# Reading substitutions in a nanobody against NapD

The target is NapD, a small bacterial chaperone. Its binding site lies mainly along its β-strands and neighbouring loops, mixing nonpolar, aromatic and charged side chains.

Target sequence: MNISSIVVKTRPEHLDAVKASLAGVDLCDLHFSDELGRIVVTVEGTDDADETAKLKIIQALPHVIGADFSYTYSGDEQE

Starting nanobody: QVQLQESGGGLVQAGGSLRLSCAASGSSGIALETDWDRQAPGKQRELVATIFSHGGIRYADSVKGRFTISRDNAKNTVYLQMNSLKPEDTAVYYCNALVVSRRRRFYSYWGQGTQVTVSS

Computed backbone of the complex, before any changes:
Amino acid sequence: MNISSIVVKTRPEHLDAVKASLAGVDLCDLHFSDELGRIVVTVEGTDDADETAKLKIIQALPHVIGADFSYTYSGDEQE
Amino acid sequence: QVQLQESGGGLVQAGGSLRLSCAASGSSGIALETDWDRQAPGKQRELVATIFSHGGIRYADSVKGRFTISRDNAKNTVYLQMNSLKPEDTAVYYCNALVVSRRRRFYSYWGQGTQVTVSS
């Protein structure tokens, strides 16, 4: 199981709608959002291809300006 | 703890070019993404371009094909190359970075802005 962070960008007026859409994405947890329309989530996938598929789902959600994987501090999950 | 300093603004004729820089100083966490925003007098702030930590890039439709965002990690600097400038590009340009600390706390940092004026 892989866990990766994604930064999601939206317009401030659509923040709540995008957060609701993200709640419907399987194995996606919200960790941060701000009034500028930025959201940080983690996604859990079986491998890199599964996580990439989840990124593409997020990029296609209504009102998402953009989304990409972000740097995650290495933790116990790697060793 | 992170300070952002914009530079490179100025007065330029329509059709000209400018390169803006957003230099980050201080050491606190990792930048997840950096934005260039702009605000013209009497208008709302508008997102111009975004660069994500893994290299994803997004542009506003109004600047696609004319502006290029890039990053130099060695200098901790994000650039906005602005070509084919138009009078409607006149604005104060701001950079903003979203940073995550080792304790997974998230911080937003703004620069002070740099004026770009495009004359016809």

Residues are numbered sequentially along each chain, not by an antibody scheme. All structures and binding effects here are computed, and however plausible, none has been measured. Each variant is made from, and compared with, the working design, meaning the best so far. Substitutions are always in the binder.

## 1. S53G

Problem: What happens when S53G removes a small polar side chain from CDR2?

Solution: The variant is predicted to bind better. The binder gives up the hydrogen bond from S53 to the backbone of target Y71, but its H54 gains a backbone-to-backbone bond with target F69. Glycine's flexibility may let the loop settle against that strand. S53G joins the working design.

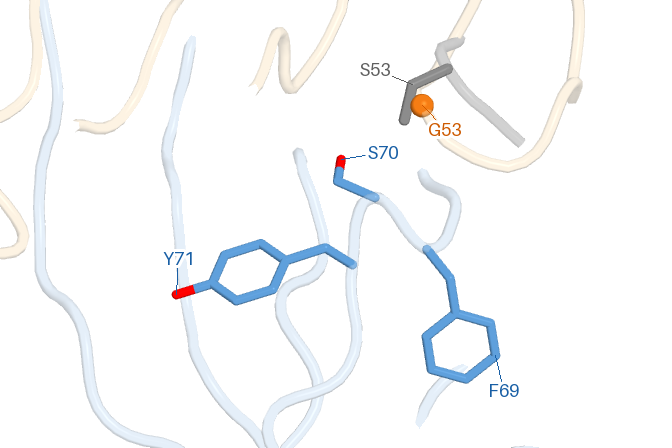
S53G beside target F69, S70 and Y71, with the old side chain gray, the new one orange and target residues blue. Dashes in these pictures mark polar contacts in a single prediction; the text counts only contacts that most of the models share.

## 2. F52G and R104K

Problem: How does F52G in CDR2 fare together with R104K in CDR3?

Solution: The pair comes out far behind in the prediction, with no reliable binding pose. F52 rests against target V7, K9, A67 and D68, whereas R104 only grazes target H31. Losing the ring is the likelier cause, though neither substitution is tested alone.

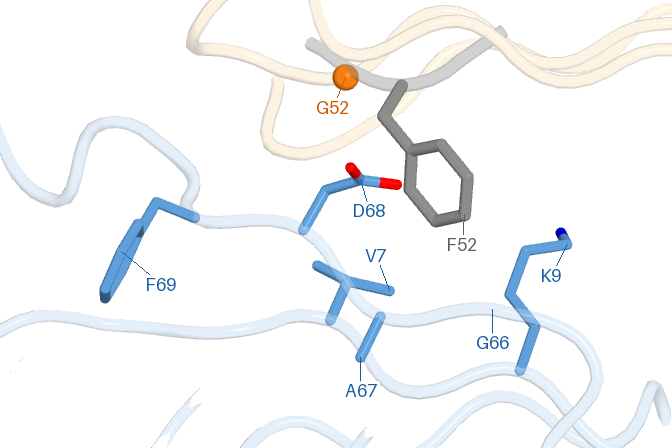
F52G with target V7, K9, A67 and D68.

## 3. D35W and G53E

Problem: What follows from D35W in CDR1 combined with G53E in CDR2?

Solution: Predicted binding is far worse, and the model cannot place the nanobody with confidence. Tryptophan cannot make D35's salt bridges to target K9 and R38, while glutamate adds bulk and charge near target F69 and S70. Either could be responsible.

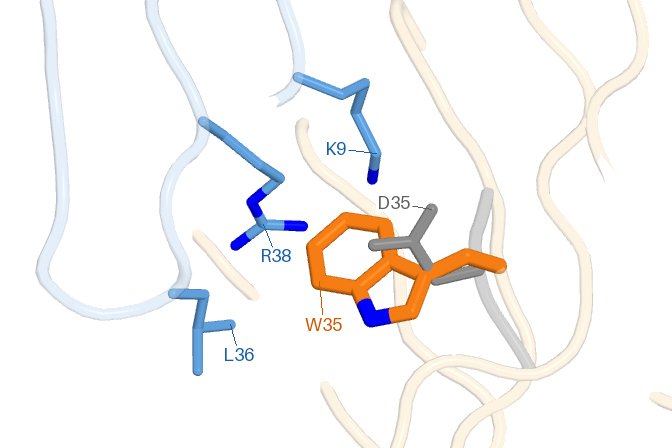
D35W, laid onto the earlier design's pose, with target K9, L36 and R38.

## 4. R58T and L98Y

Problem: Where do R58T in CDR2 and L98Y in CDR3 leave the design?

Solution: It falls behind in the prediction. T58 touches target G66 but lacks arginine's hydrogen bond to the target I65 backbone. Y98 reaches target V7 and K9 instead of leucine's partners, F32 and R38. The pose shifts and binder E33 loses its salt bridge to K9, perhaps displaced by the larger ring.

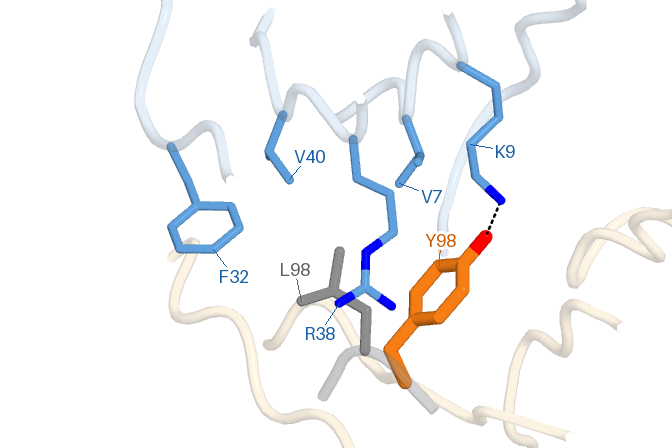
L98Y among target V7, K9, F32, R38 and V40.

## 5. L32V and E33Y

Problem: What is the effect of the adjacent CDR1 substitutions L32V and E33Y?

Solution: The variant is predicted to bind worse. The shorter valine only skims target V40 and S70, which leucine lies against. Tyrosine contacts target V7 and R38 but cannot replace glutamate's salt bridges to K9 and R38. Both losses may contribute.

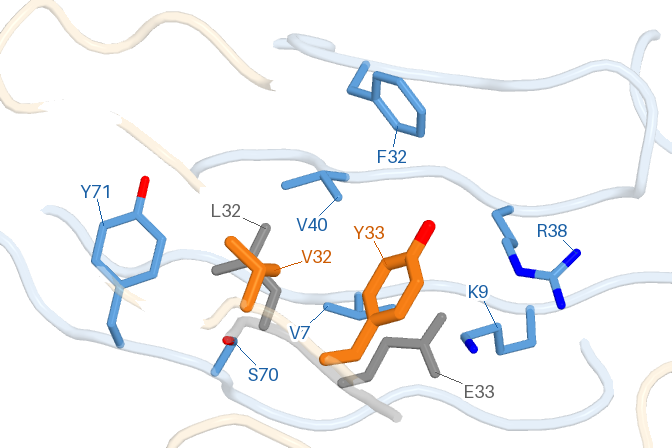
L32V and E33Y with target V7, K9, R38, V40 and S70.

## 6. R104T and S108W

Problem: How do R104T and S108W, both in CDR3, affect the prediction?

Solution: The variant lands far behind, without a dependable pose. R104 has little contact to lose, but S108 hydrogen-bonds to target R38. Tryptophan may be too large for that spot, although the pairing leaves this unproven.

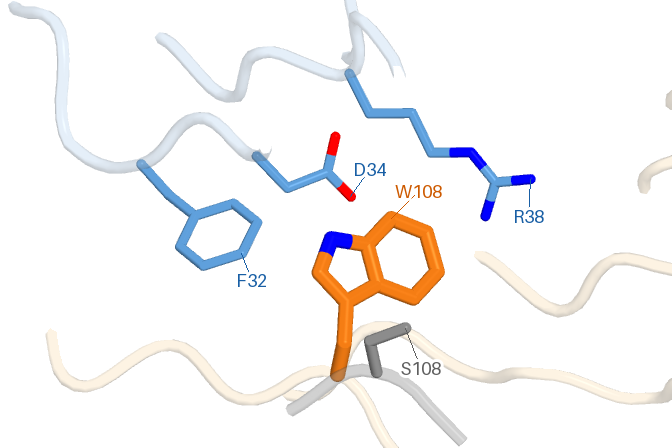
S108W near target F32, D34 and R38.

## 7. L32G and L98I

Problem: What comes of replacing leucines in CDR1 and CDR3 through L32G and L98I?

Solution: The prediction puts this variant behind. G32 keeps none of leucine's steady contacts, and I98 trades target F32 for V40 while staying against R38. The pose moves, and binder E33 loses its salt bridge to R38. The leucines may help hold the charged groups in register.

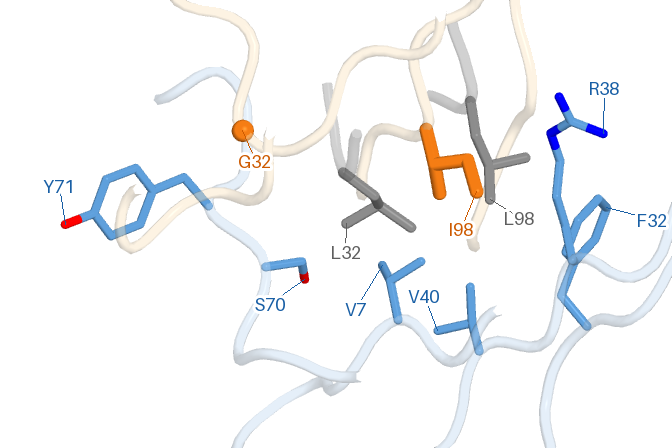
L32G and L98I with target F32, R38, V40 and S70.

## 8. L98T and F106I

Problem: How does the design respond to L98T and F106I in CDR3?

Solution: It is predicted to bind far worse, and no convincing pose emerges. L98 covers target F32 and R38, while F106 covers target H31, F32 and V40. Shrinking both side chains probably leaves this largely nonpolar patch poorly filled.

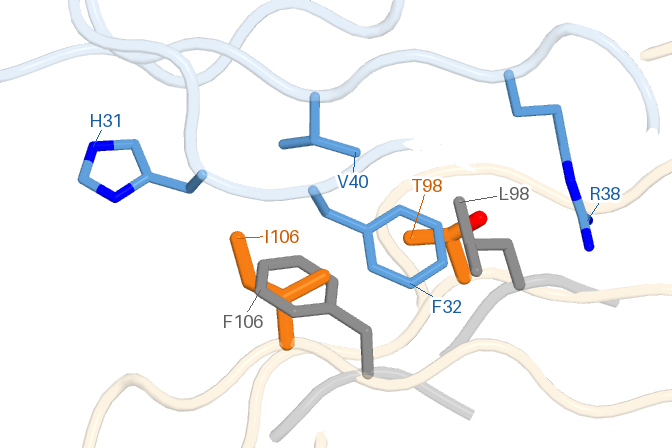
L98T and F106I facing target H31, F32, R38 and V40.

## 9. L32K and F52Q

Problem: What do the polar replacements L32K in CDR1 and F52Q in CDR2 do?

Solution: They put the variant far behind in the prediction, its placement uncertain. Leucine's contact with target V40 and the ring's contact with target V7 and A67 are nonpolar, and polar groups plausibly suit them poorly. Lysine also brings positive charge toward a site already holding K9 and R38.

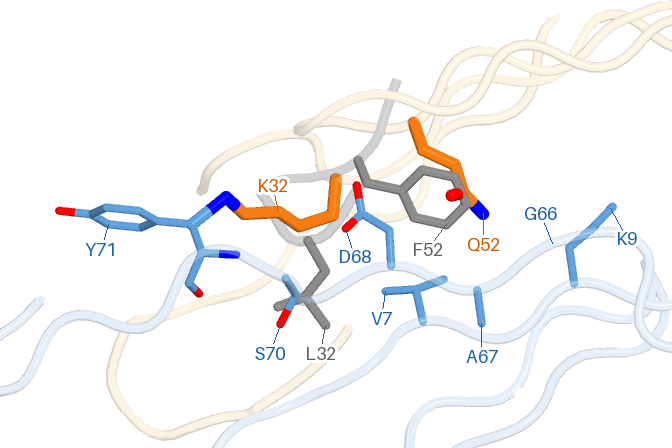
L32K and F52Q with target V7, K9, A67, D68 and S70.

## 10. F52Y

Problem: What does adding a hydroxyl through F52Y do in CDR2?

Solution: Predicted binding becomes far worse. The ring keeps target V7 and D68 but loses K9 and A67. Binder T50 also leaves K9, and binder H54 loses its backbone bond with target F69. In this loop, the hydroxyl seems to disturb the ring's seating.

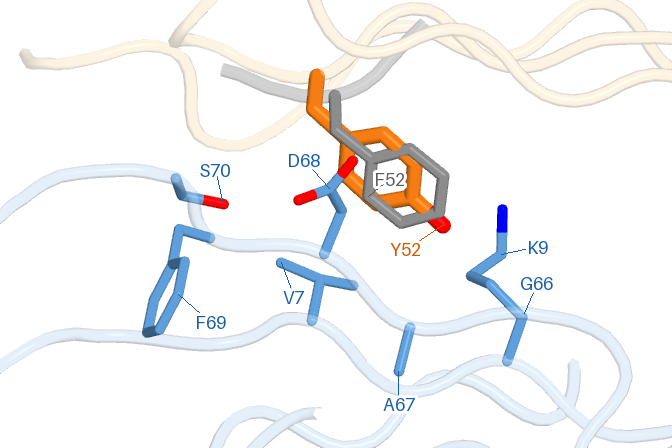
F52Y with target V7, K9, A67, D68 and F69.

## 11. F52Y and H54L

Problem: How does F52Y fare when H54L accompanies it in CDR2?

Solution: This variant comes out ahead in the prediction. Y52 keeps phenylalanine's contacts with target V7, K9, A67 and D68. L54 lacks histidine's hydrogen bond to the target S70 backbone, yet lies along F69, S70 and Y71 and preserves the backbone bond with F69.

Comparison with variant 10 shows that H54L makes the difference when tyrosine is present, perhaps by letting the loop seat the ring. Whether tyrosine itself helps is unknown. Both substitutions enter the working design.

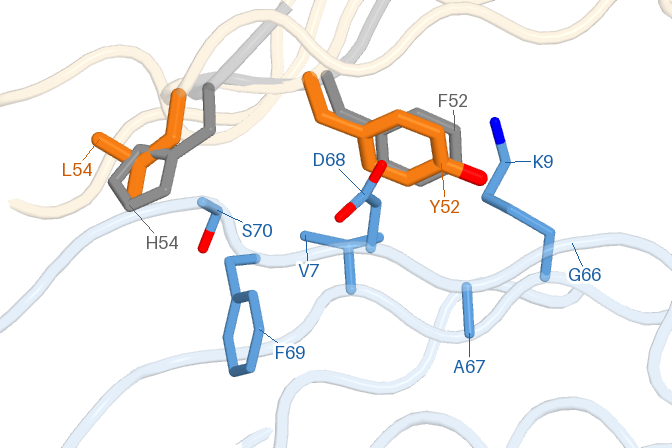
F52Y and H54L with target V7, K9, A67, D68, F69 and S70.

## 12. E33D and S108T

Problem: What results from the conservative pair E33D in CDR1 and S108T in CDR3?

Solution: The variant is predicted to bind worse. D33 retains the salt bridges to target K9 and R38 but loses glutamate's contact with V7. T108 loses serine's hydrogen bond to R38. Side-chain length and shape appear to matter even when the chemistry is preserved.

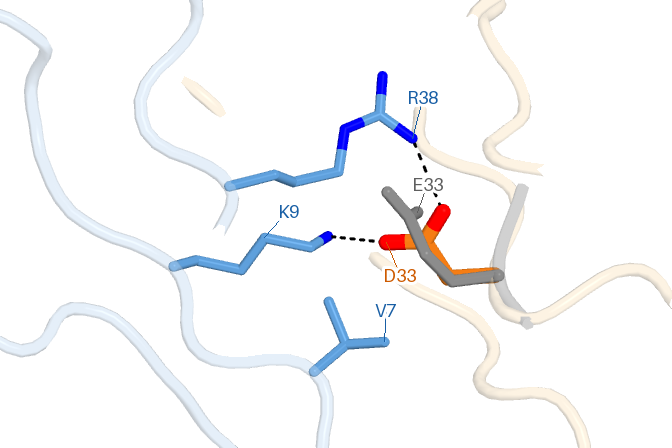
E33D with target V7, K9 and R38.

## 13. L32I and A97G

Problem: How does L32I in CDR1 perform alongside A97G in CDR3?

Solution: The pair trails in the prediction. I32 exchanges target V40 for V7. G97 gains a backbone hydrogen bond to target R38, but binder N96 now bonds to R38 through its backbone instead of its side chain. Binder L54 also loses its bond with target F69, so the rearrangement may cost more than it returns.

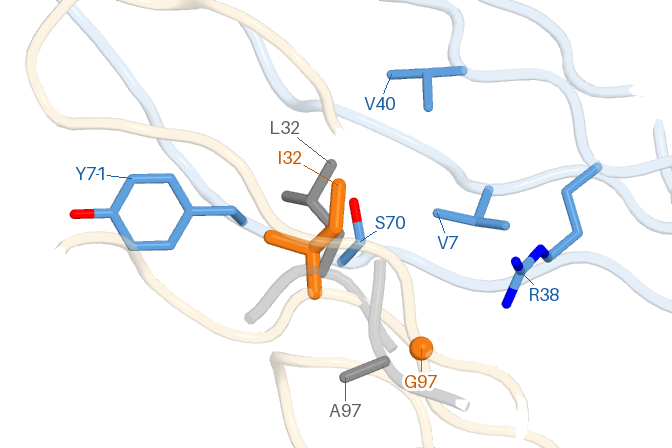
L32I and A97G with target V7, R38, V40 and S70.

## 14. R58Y and R104G

Problem: What is the outcome of R58Y in CDR2 with R104G in CDR3?

Solution: Predicted binding is about the same. Y58 stays against target I65 without arginine's hydrogen bond, and G104 gives up a contact with target Y73. Neither arginine looks essential, unless opposing effects cancel. The working design is unchanged.

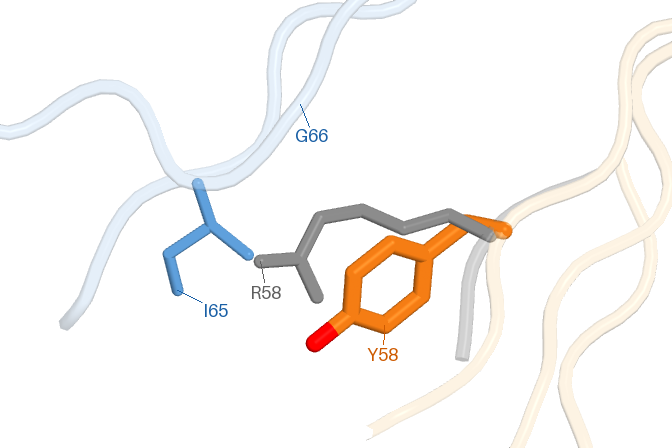
R58Y beside target I65 and G66.

## 15. A31I and V100L

Problem: What do the larger side chains of A31I in CDR1 and V100L in CDR3 bring?

Solution: The variant is predicted to bind better. A31 only brushes target S70, and I31 has no steady target contact. V100 has none either, and L100 just reaches target Y73. These contacts do not explain the gain, and neither substitution can be credited alone. Both are carried forward.

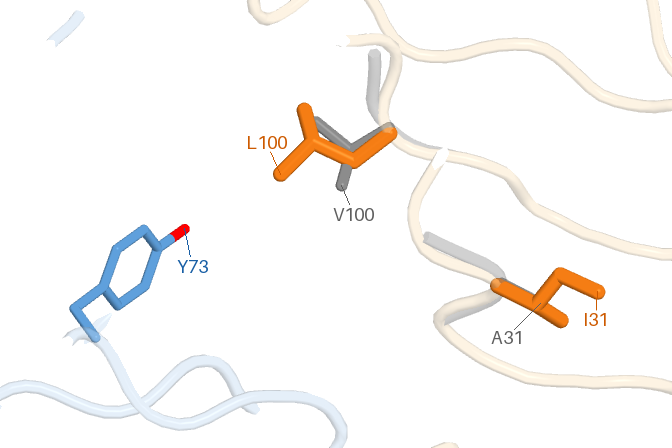
A31I and V100L with target Y73.

## 16. G53Y and R104Y

Problem: How do G53Y in CDR2 and R104Y in CDR3 change matters?

Solution: The variant drops far behind in the prediction. Y53 gains contact with target S70 and Y71, but binder L54 loses Y71 and its backbone bond with F69, suggesting crowding. In the working design, R104 now hydrogen-bonds to the target Q78 backbone and rests on E79, whereas Y104 only grazes S74 and E79. Either change could account for the drop.

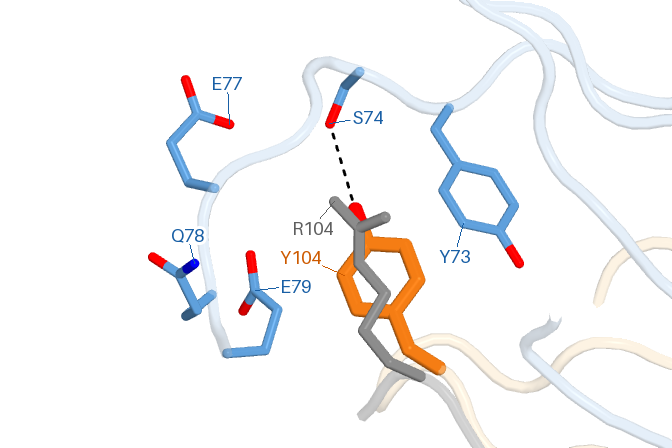
R104Y near target S74, Q78 and E79.

## 17. I31M

Problem: What happens when I31M puts a longer, unbranched side chain in CDR1?

Solution: It comes out behind in the prediction. I31 has no steady target contact and M31 only skims target S70, so the contacts offer no explanation. An effect on loop shape is possible.

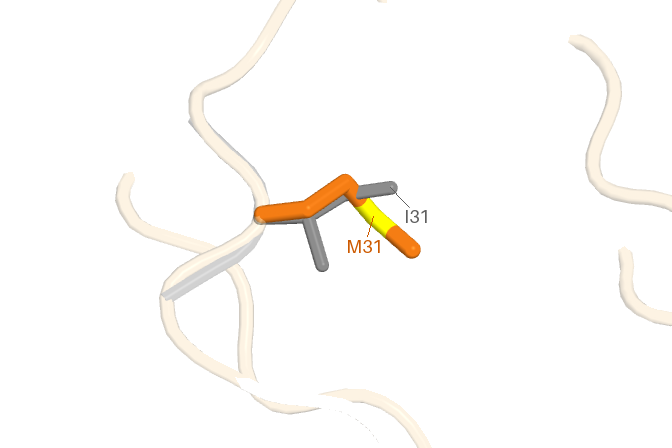
I31M, with no target residue close enough to be drawn.

## What the predictions favor against NapD

The best design is variant 15, carrying A31I, F52Y, S53G, H54L and V100L. It is predicted to bind far better than the start, with a confidently modelled interface.

Final sequence: QVQLQESGGGLVQAGGSLRLSCAASGSSGIILETDWDRQAPGKQRELVATIYGLGGIRYADSVKGRFTISRDNAKNTVYLQMNSLKPEDTAVYYCNALVLSRRRRFYSYWGQGTQVTVSS

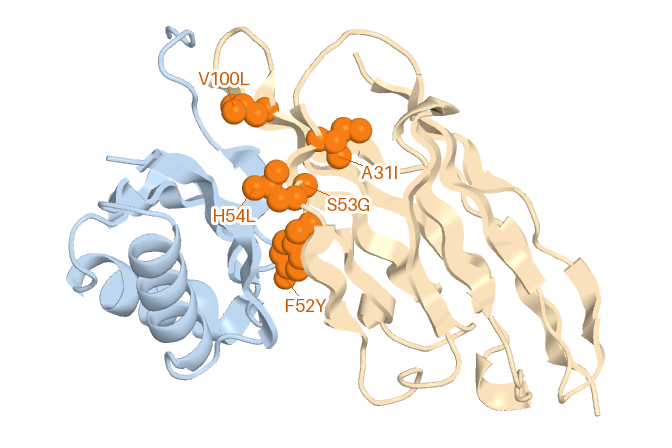
The final complex, with the target pale blue, the binder pale orange and side chains that differ from the start as orange spheres.

The predictions favor acidic binder residues E33 and D35 opposite target K9 and R38, with the small polar N96 and S108 also bonding to R38. Beside them, binder L32, L98 and F106 cover the patch around target F32 and V40. In CDR2, they favor an aromatic ring at 52 over target V7, K9, A67 and D68, glycine at 53, and leucine at 54 with its backbone bonded to target F69. Tyrosine at 52 is favored only in the company of L54. The binder's I31 and L100 are favored for unclear reasons, while 58 and 104 tolerate some change.

The changes to avoid, mostly inferred from paired substitutions, are removing the acids, shrinking or reshaping the nonpolar side chains at 32, 98 and 106, losing the ring at 52, and adding bulk at 53, 98 or 108.